Designing a nanobody against a bacterial acyl-CoA thioester hydrolase

The target is a bacterial acyl-CoA thioester hydrolase: MHTLPIQLRFNDIDTMGHVNNAVIMEFFDLGKARFFHECGFDTDMEDFTVMVVHVEVDFRGQIHLYDNVSVETAVERVGNKSLHLFQRVVKADGTLCAECRTVMSGYSRSAGTSAAIPDAVRALLTA

The starting nanobody, numbered sequentially, is: EVQLVESGGGVVQPGGSLRLSCVASRIALSINSNAWYRQTPGNQRDWLATITKGGKTAYADSVKGRFTVSRDNAKNTVYLQMNSLRPEDTALYYCRDERNSYWGQGTLVTVSS

Backbone model:
């Protein structure tokens, strides 16, 4: 799995002393963006892109300011027009804090509708 | 205007080798992913190989182990080394800048005995 260390900020902590659930969603987005960047998939191509169409999140444990956490990202599968991602937020000691499954749809700007994942993109995502 | 110019196509016997070149003008190939495609009459262009802006490479199963994509940033050129050529590799070969969808004019490769 791809791993992205997260630098926690003071403002990530809510009034209950833990990282806010909405902020954890931002960690998942950053992990996904970094994964695409490092595999060479250009999400801002002129015509083709991917768009999130479904997200499921389970919050498993609290995160505190001085915790050392990372976001892990993997491709579960690549369908014809869909990309299925699995992500976790984990502490350095292996504690599972959150899990996320994301479905993204391929999209063509010129056609204005969903589009098949190009073979070149599929190869980059599964290398 | 951006131009991609392929060269190096020709006639070769089965089992032979060719090296294709794609020279770009008015765009730096190093800042985008570059790819090779091929097309036979009556068919869509098939993706063959990609070299990313970071230098990672990926290949279609049909050419993996036989074809190698590379890039020379100083010459603004992408190459496709084709080894162990087969008659089914006969096609018009195109290079492409993947981000901006610029295509070359193509270079013809004919593999025949």
């Amino acid at each position: 799995m791809h791993t992205l260390p997260i630098q926690l900020r003071f403002n990530d902590i809510d009034t209950m002393g833990h990282v806010n659930n909405a902020v954890i969603m931002e960690f998942f987005d950053l992990g996904k963006a970094r994964f695409f960047h490092e595999c060479g998939f250009d999400t801002d191509m002129e015509d083709f892109t991917v768009m999130v169409v479904h997200v499921e999140v389970d919050f498993r444990g609290q995160i505190h300011l001085y915790d050392n956490v990372s976001v892990e990202t993997a491709v579960e599968r690549v369908g014809n027009k869909s990309l299925h991602l699995f992500q976790r937020v984990v502490k350095a000691d292996g504690t599972l804090c959150a899990e996320c499954r994301t479905v993204m749809s391929g999209y063509s700007r010129s056609a204005g509708t969903s589009a098949a994942i190009p073979d070149a993109v599929r190869a980059l995502l599964t290398a | 205007e951006v131009q991609l110019v392929e060269s190096g196509g020709g006639v070769v016997q089965p089992g032979g080798s060719l090296r294709l070149s794609c020279v770009a003008s008015r765009i730096a190939l190093s800042i985008n992913s570059n790819a090779w495609y091929r097309q036979t009459p009556g068919n869509q262009r098939d993706w063959l190989a990609t070299i990313t802006k970071g230098g990672k490479t990926a290949y279609a199963d049909s050419v993996k182990g036989r074809f190698t994509v590379s890039r020379d940033n100083a010459k603004n050129t992408v190459y496709l080394q084709m080894n162990s050529l087969r008659p089914e590799d006969t096609a018009l070969y195109y290079c492409r800048d993947e981000r901006n969808s610029y295509w070359g004019q193509g270079t013809l490769v004919t593999v025949s005995s």

All structures and outcomes here are computed predictions, and none has been tested by experiment.

1. The starting nanobody is our first template, the best design so far. Its Ala58, in CDR2, grazes Ala123 and Leu124 on a target helix. Would passing over valine in place of Ala58 mean missing a better binder? Result: No, predicted binding is about the same, and the template stays. Valine packs against both helix residues, while binder Arg99 gains contact with target Met45 but loses its salt bridge to Asp44 and backbone hydrogen bond to Glu46. These changes may cancel out.

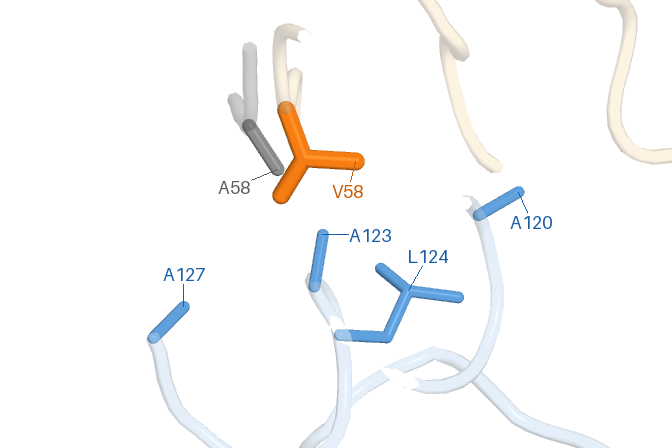
Valine in place of Ala58 near target Ala123 and Leu124, with the old side chain gray, the new one orange and target residues blue. The close-ups each come from a single predicted structure, whose polar contacts are dashed; the discussion ignores those that don't recur across predictions.

2. Binder Ser101, in CDR3, lightly touches Glu46 in a target loop. Does glutamate in place of Ser101 make the nanobody bind better? Result: No, predicted binding is far worse. No reliable binding arrangement emerges, perhaps because the two glutamates repel each other or the longer side chain lacks room.

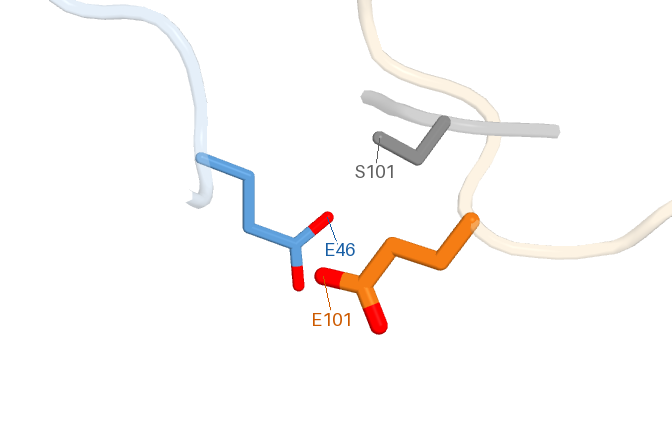
Glutamate in place of Ser101, overlaid on the template's pose beside target Glu46.

3. Binder Ala58 makes only slight contact with target Ala123 and Leu124. Does leucine in place of Ala58 improve binding, or is it a liability? Result: It is predicted to be a severe liability. The nanobody cannot be placed with confidence. Leucine suits a hydrophobic surface chemically, but may reach too far for this space.

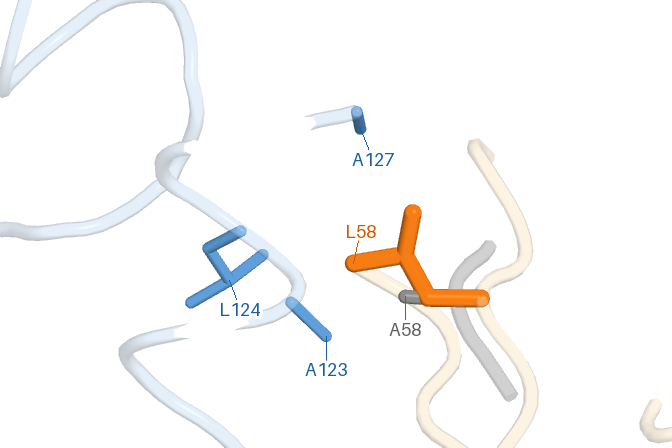
Leucine in place of Ala58, with target Ala123, Leu124 and Ala127.

4. Binder Arg99, in CDR3, forms salt bridges with target Asp42 and Asp44, and its backbone hydrogen-bonds to that of Glu46. Briefly, what does leucine in place of Arg99 do? Result: It greatly impairs predicted binding. No convincing complex forms, probably because a neutral side chain cannot pair with this acidic loop.

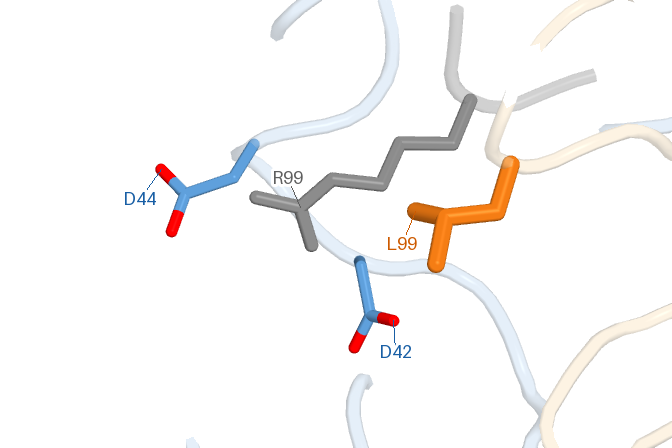
Leucine in place of Arg99, with target Asp42 and Asp44.

5. Next door in CDR3, Glu98 brushes target Met45 and Ala120. Would we miss a better binder by dropping glutamine in place of Glu98? Result: No, predicted binding declines. The binding geometry becomes uncertain. Glutamine is similar in size, so the charge may matter, although those faint contacts do not explain why.

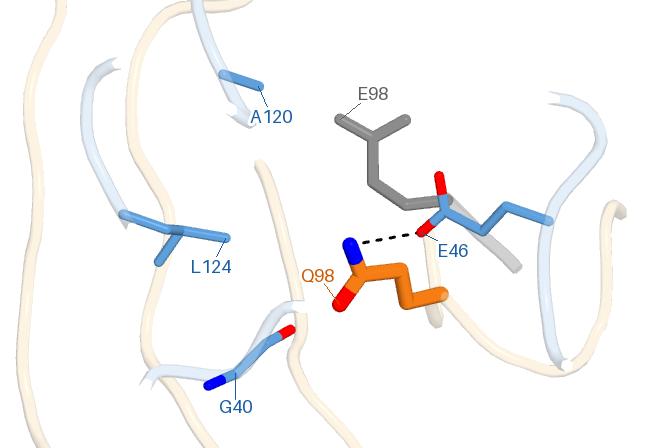
Glutamine in place of Glu98, with target Gly40, Glu46, Ala120 and Leu124.

6. Binder Ser33, in CDR1, just reaches target Gly40. Does glycine in place of Ser33 strengthen binding? Result: No, the design is predicted to bind far worse. It finds no dependable position on the target. Removing the side chain may loosen CDR1 or take away a useful polar group.

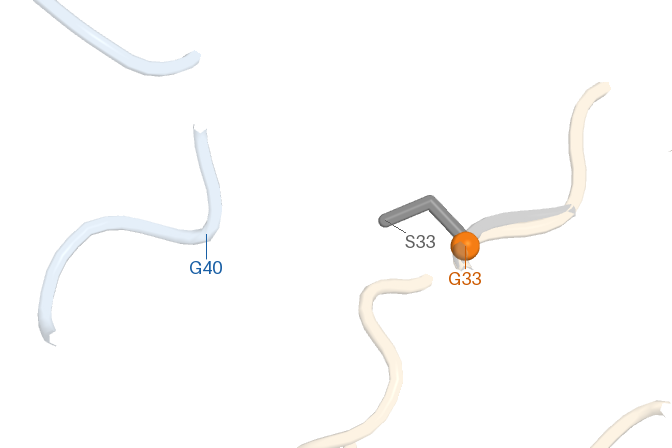
Glycine in place of Ser33, overlaid on the template's pose beside target Gly40.

7. Return to binder Glu98 and its faint contacts with target Met45 and Ala120. Is tryptophan in place of Glu98 a help or a liability? Result: A liability, as predicted binding falls. Again the complex is poorly defined. Both an amide and a large ring do worse here, suggesting that the carboxylate itself is useful.

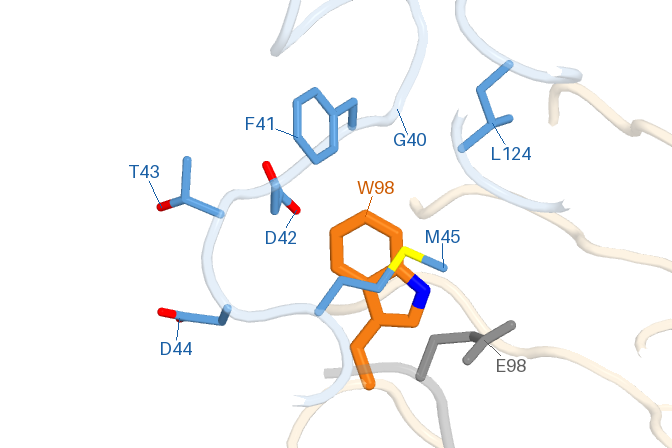
Tryptophan in place of Glu98, with target Gly40 through Met45 and Leu124.

8. Binder Thr50, in CDR2, skims Ala120 on the target helix. In short, how does phenylalanine in place of Thr50 affect binding? Result: Predicted binding drops sharply. The nanobody has no trustworthy placement, possibly because the ring is too bulky to fit against the helix.

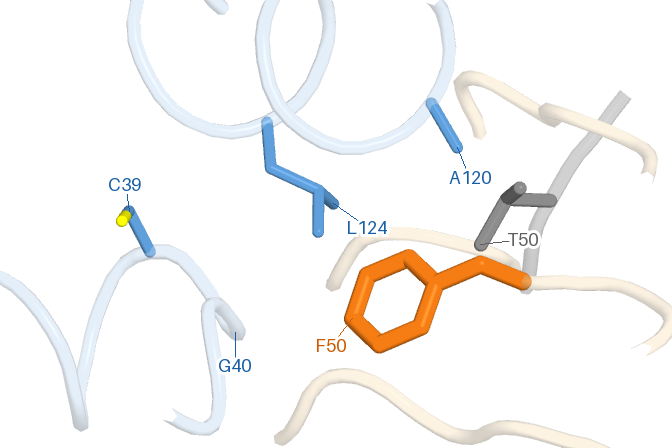
Phenylalanine in place of Thr50, with target Cys39, Gly40, Ala120 and Leu124.

9. Binder Ser101 sits at the edge of target Glu46. Would leaving out glycine in place of Ser101 cost us a better binder? Result: Yes, predicted binding is far better, and this design becomes the template. Glycine still only grazes Glu46, but binder Arg96 now forms a salt bridge with that glutamate, while binder Arg99 loses its bridge to target Asp44. The extra room or backbone freedom may let CDR3 settle more favorably.

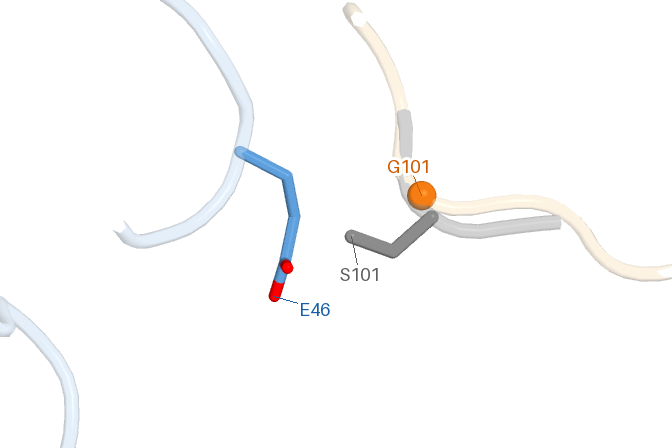
Glycine in place of Ser101, with target Glu46.

10. Binder Ala28, in CDR1, has no consistent target contact, and Lys53, in CDR2, brushes target His37. Do isoleucine in place of Ala28 and serine in place of Lys53 together improve binding? Result: No, predicted binding is far worse. No reliable complex emerges. The sparse contacts do not explain this, and neither mutation can be blamed alone.

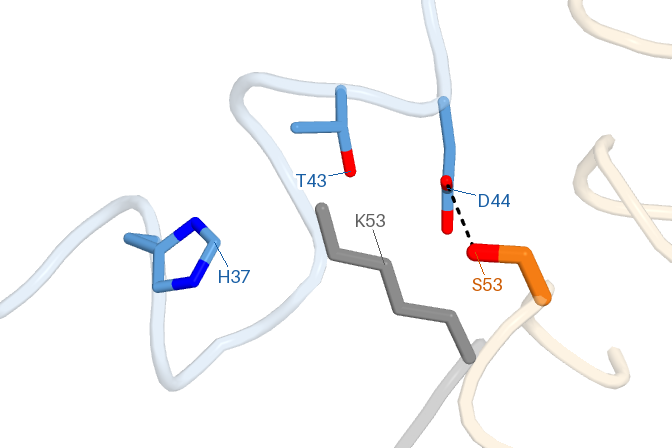
Serine in place of Lys53, with target His37, Thr43 and Asp44.

11. In CDR2, Thr52 rests against target Gly40, and Ala58 grazes target Ala123 and Leu124. Are histidine in place of Thr52 and asparagine in place of Ala58 an improvement or a liability? Result: Together they are a large predicted liability. The nanobody's position becomes uncertain. Histidine may crowd Gly40, or asparagine may be too polar for the helix surface, but their effects cannot be separated.

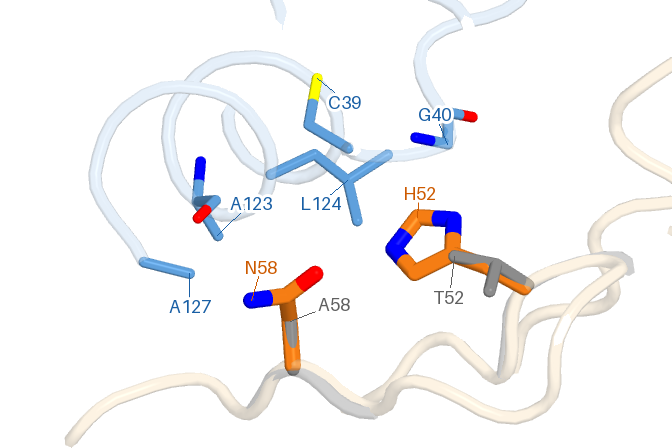
Histidine in place of Thr52 and asparagine in place of Ala58, overlaid on the template's pose near target Gly40, Ala123 and Leu124.

12. The template now carries Gly101, and its Ala58 still only skims target Ala123 and Leu124. Briefly, what does valine in place of Ala58 do here? Result: It improves predicted binding and joins the template. Valine packs against both residues, now without losses elsewhere, and probably fills a small hydrophobic gap. The same mutation is neutral in design 1, so its value appears to depend on the rest of the binder.

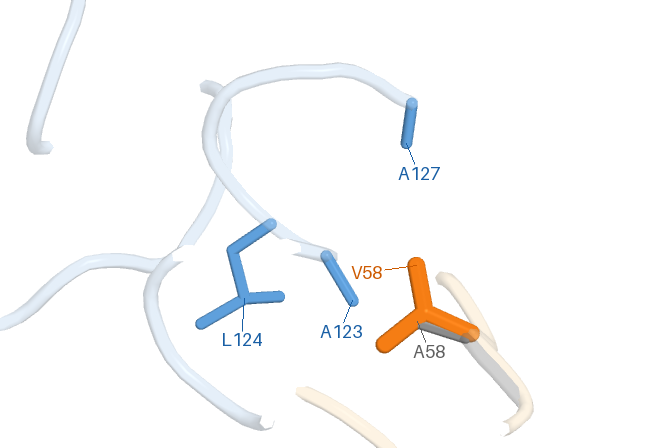
Valine in place of Ala58, with target Ala123, Leu124 and Ala127.

13. Binder Val58 now sits against target Ala123 and Leu124. Would skipping leucine in place of Val58 mean missing a better binder? Result: No, predicted binding declines steeply. Leucine keeps both contacts and reaches target Ala127, but binder Thr52 comes away from target Gly40. The longer side chain may prop CDR2 off the surface, so an added contact need not be a gain.

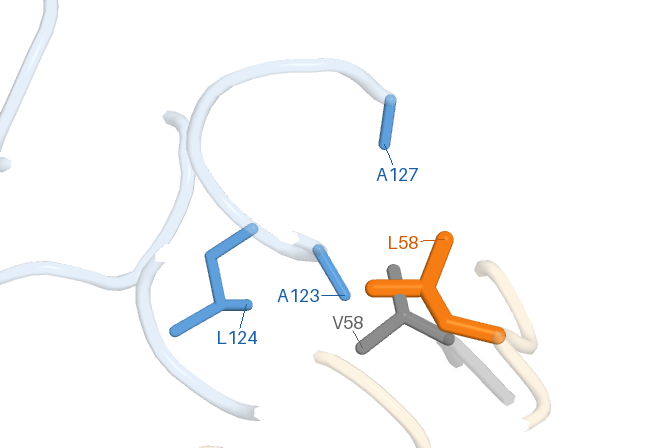
Leucine in place of Val58, with target Ala123, Leu124 and Ala127.

14. Binder Lys56, in CDR2, lightly touches target Glu38 and Cys39. Does arginine in place of Lys56 make the nanobody bind better? Result: Yes, predicted binding goes up, and the mutation is carried forward. Arginine hydrogen-bonds to the backbone of target Cys39, Leu124 and Ala127, and lies against Cys39 and Leu124. The charge is unchanged, so the likely advantage is the broad guanidinium group, which donates hydrogen bonds in several directions.

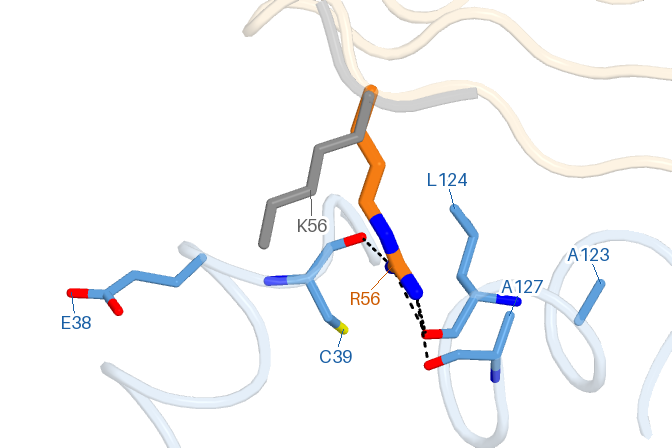
Arginine in place of Lys56, with target Glu38, Cys39, Leu124 and Ala127.

15. In CDR1, Ser33 just reaches target Gly40, while binder Asn34 makes no lasting target contact. Do asparagine in place of Ser33 and threonine in place of Asn34 help, or are they a liability? Result: They improve predicted binding, and both enter the template. Asn33 hydrogen-bonds to the Gly40 backbone, Thr34 makes no lasting contact, and binder Glu98 gains a backbone-to-backbone hydrogen bond with target Glu46. Asparagine's longer reach may help, though the credit belongs to the pair.

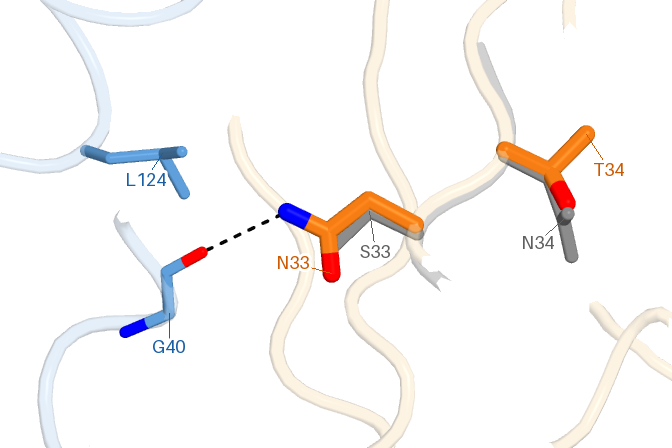
Asparagine in place of Ser33 and threonine in place of Asn34, with target Gly40 and Leu124.

16. Binder Thr50 has only a glancing contact with target Ala120. In short, what is the effect of isoleucine in place of Thr50? Result: Predicted binding is about the same, so threonine stays. Isoleucine packs against target Leu124, while binder Val58 trades that contact for target Ala127. Target Glu46 loses its salt bridge to binder Arg96 and its backbone bond to binder Glu98, which may offset the new packing.

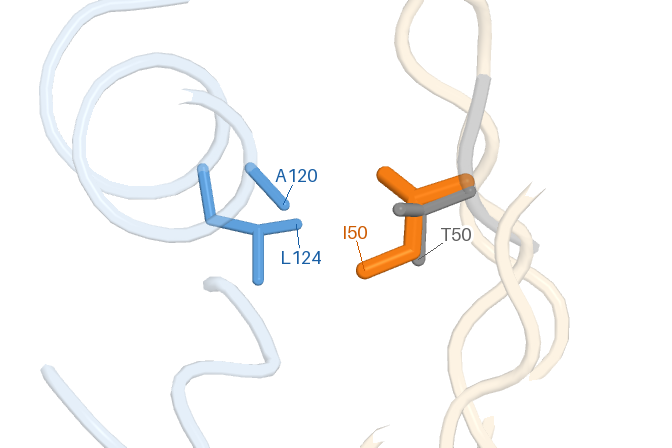
Isoleucine in place of Thr50, with target Ala120 and Leu124.

17. Binder Val58 nestles against target Ala123 and Leu124. Would discarding threonine in place of Val58 lose us a better binder? Result: No, predicted binding is far weaker. Threonine keeps only Ala123. Binder Arg96 and Glu98 lose their bonds to target Glu46, and binder Arg99 no longer rests on target Asp44. Threonine is shaped like valine, so its hydroxyl probably suits this hydrophobic patch poorly.

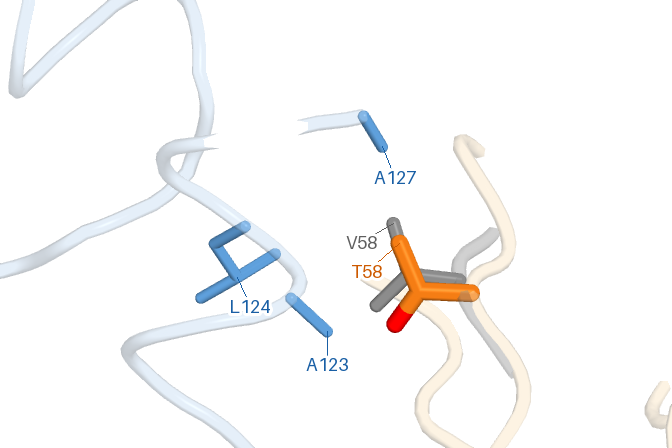
Threonine in place of Val58, with target Ala123, Leu124 and Ala127.

18. In CDR3, Arg96 forms a salt bridge with target Glu46, which binder Gly101 brushes. Do histidine in place of Arg96 and leucine in place of Gly101 strengthen binding? Result: No, predicted binding is far worse. Neither new residue holds a target contact. Binder Glu98 loses its backbone bond to Glu46, and their negative charges lie close together. Binder Arg99 shifts its packing from target Asp42 and Asp44 to Met45. Lost charge, added bulk or both may disturb CDR3.

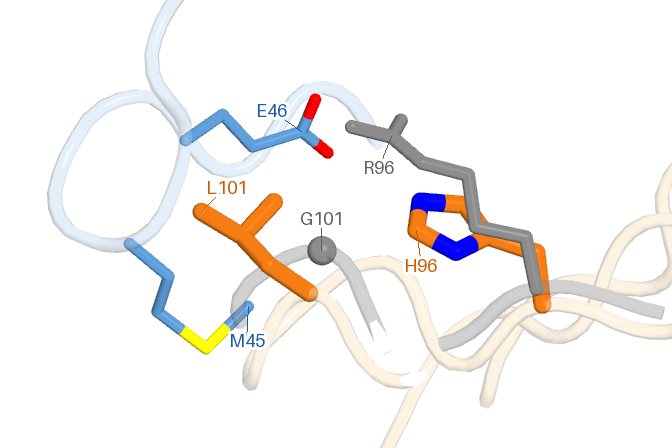
Histidine in place of Arg96 and leucine in place of Gly101, with target Met45 and Glu46.

19. Consider binder Val58, seated on target Ala123 and Leu124. Does tyrosine in place of Val58 improve binding, or is it a liability? Result: It is a major predicted liability. No credible placement emerges. As with leucine, the likely difficulty is a side chain too large for the space.

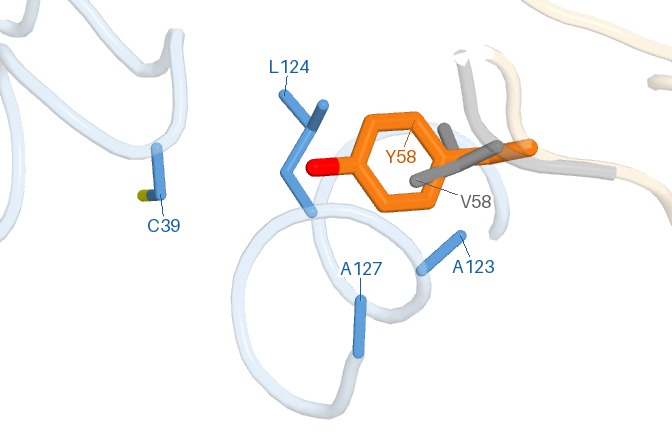
Tyrosine in place of Val58, with target Cys39, Ala123, Leu124 and Ala127.

The best overall is design 15, which carries Asn33, Thr34, Arg56, Val58 and Gly101. Its interface is modelled with confidence, and it is predicted to bind far better than the starting nanobody.

Its sequence is: EVQLVESGGGVVQPGGSLRLSCVASRIALSINNTAWYRQTPGNQRDWLATITKGGRTVYADSVKGRFTVSRDNAKNTVYLQMNSLRPEDTALYYCRDERNGYWGQGTLVTVSS

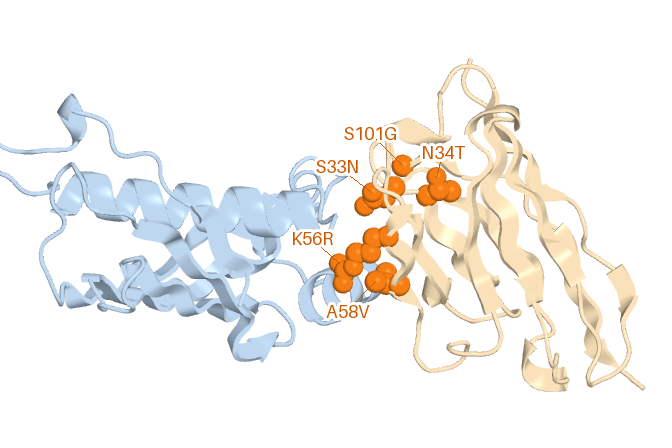
The whole final complex, with the target pale blue, the binder pale orange and side chains that differ from the start as orange spheres.

What, then, does this target want? At its acidic loop, the predictions favor arginines in CDR3. In the final design, binder Arg96 pairs with target Glu46, and binder Arg99 bridges to target Asp42 and, once again, Asp44. Binder Glu98 and Arg99 also bond backbone to backbone with Glu46. Glutamate is preferred at binder position 98, and glycine at 101.

Along the target helix, the predictions favor closely fitted hydrophobic packing. Framework Trp47 lies against target Asp119, Ala120 and Ala123, and the binder's compact Val58 meets target Ala123 and Leu124. Exposed target backbone suits hydrogen-bond donors: binder Arg56 for Cys39, Leu124 and Ala127, and binder Asn33, tested only alongside Thr34, for Gly40. Binder Thr52 rests on that same glycine.

The predictions argue against large or polar side chains at binder position 58, a bulky ring at 50, glycine at 33, glutamate at 101, and giving up the positive charges that face the acidic loop.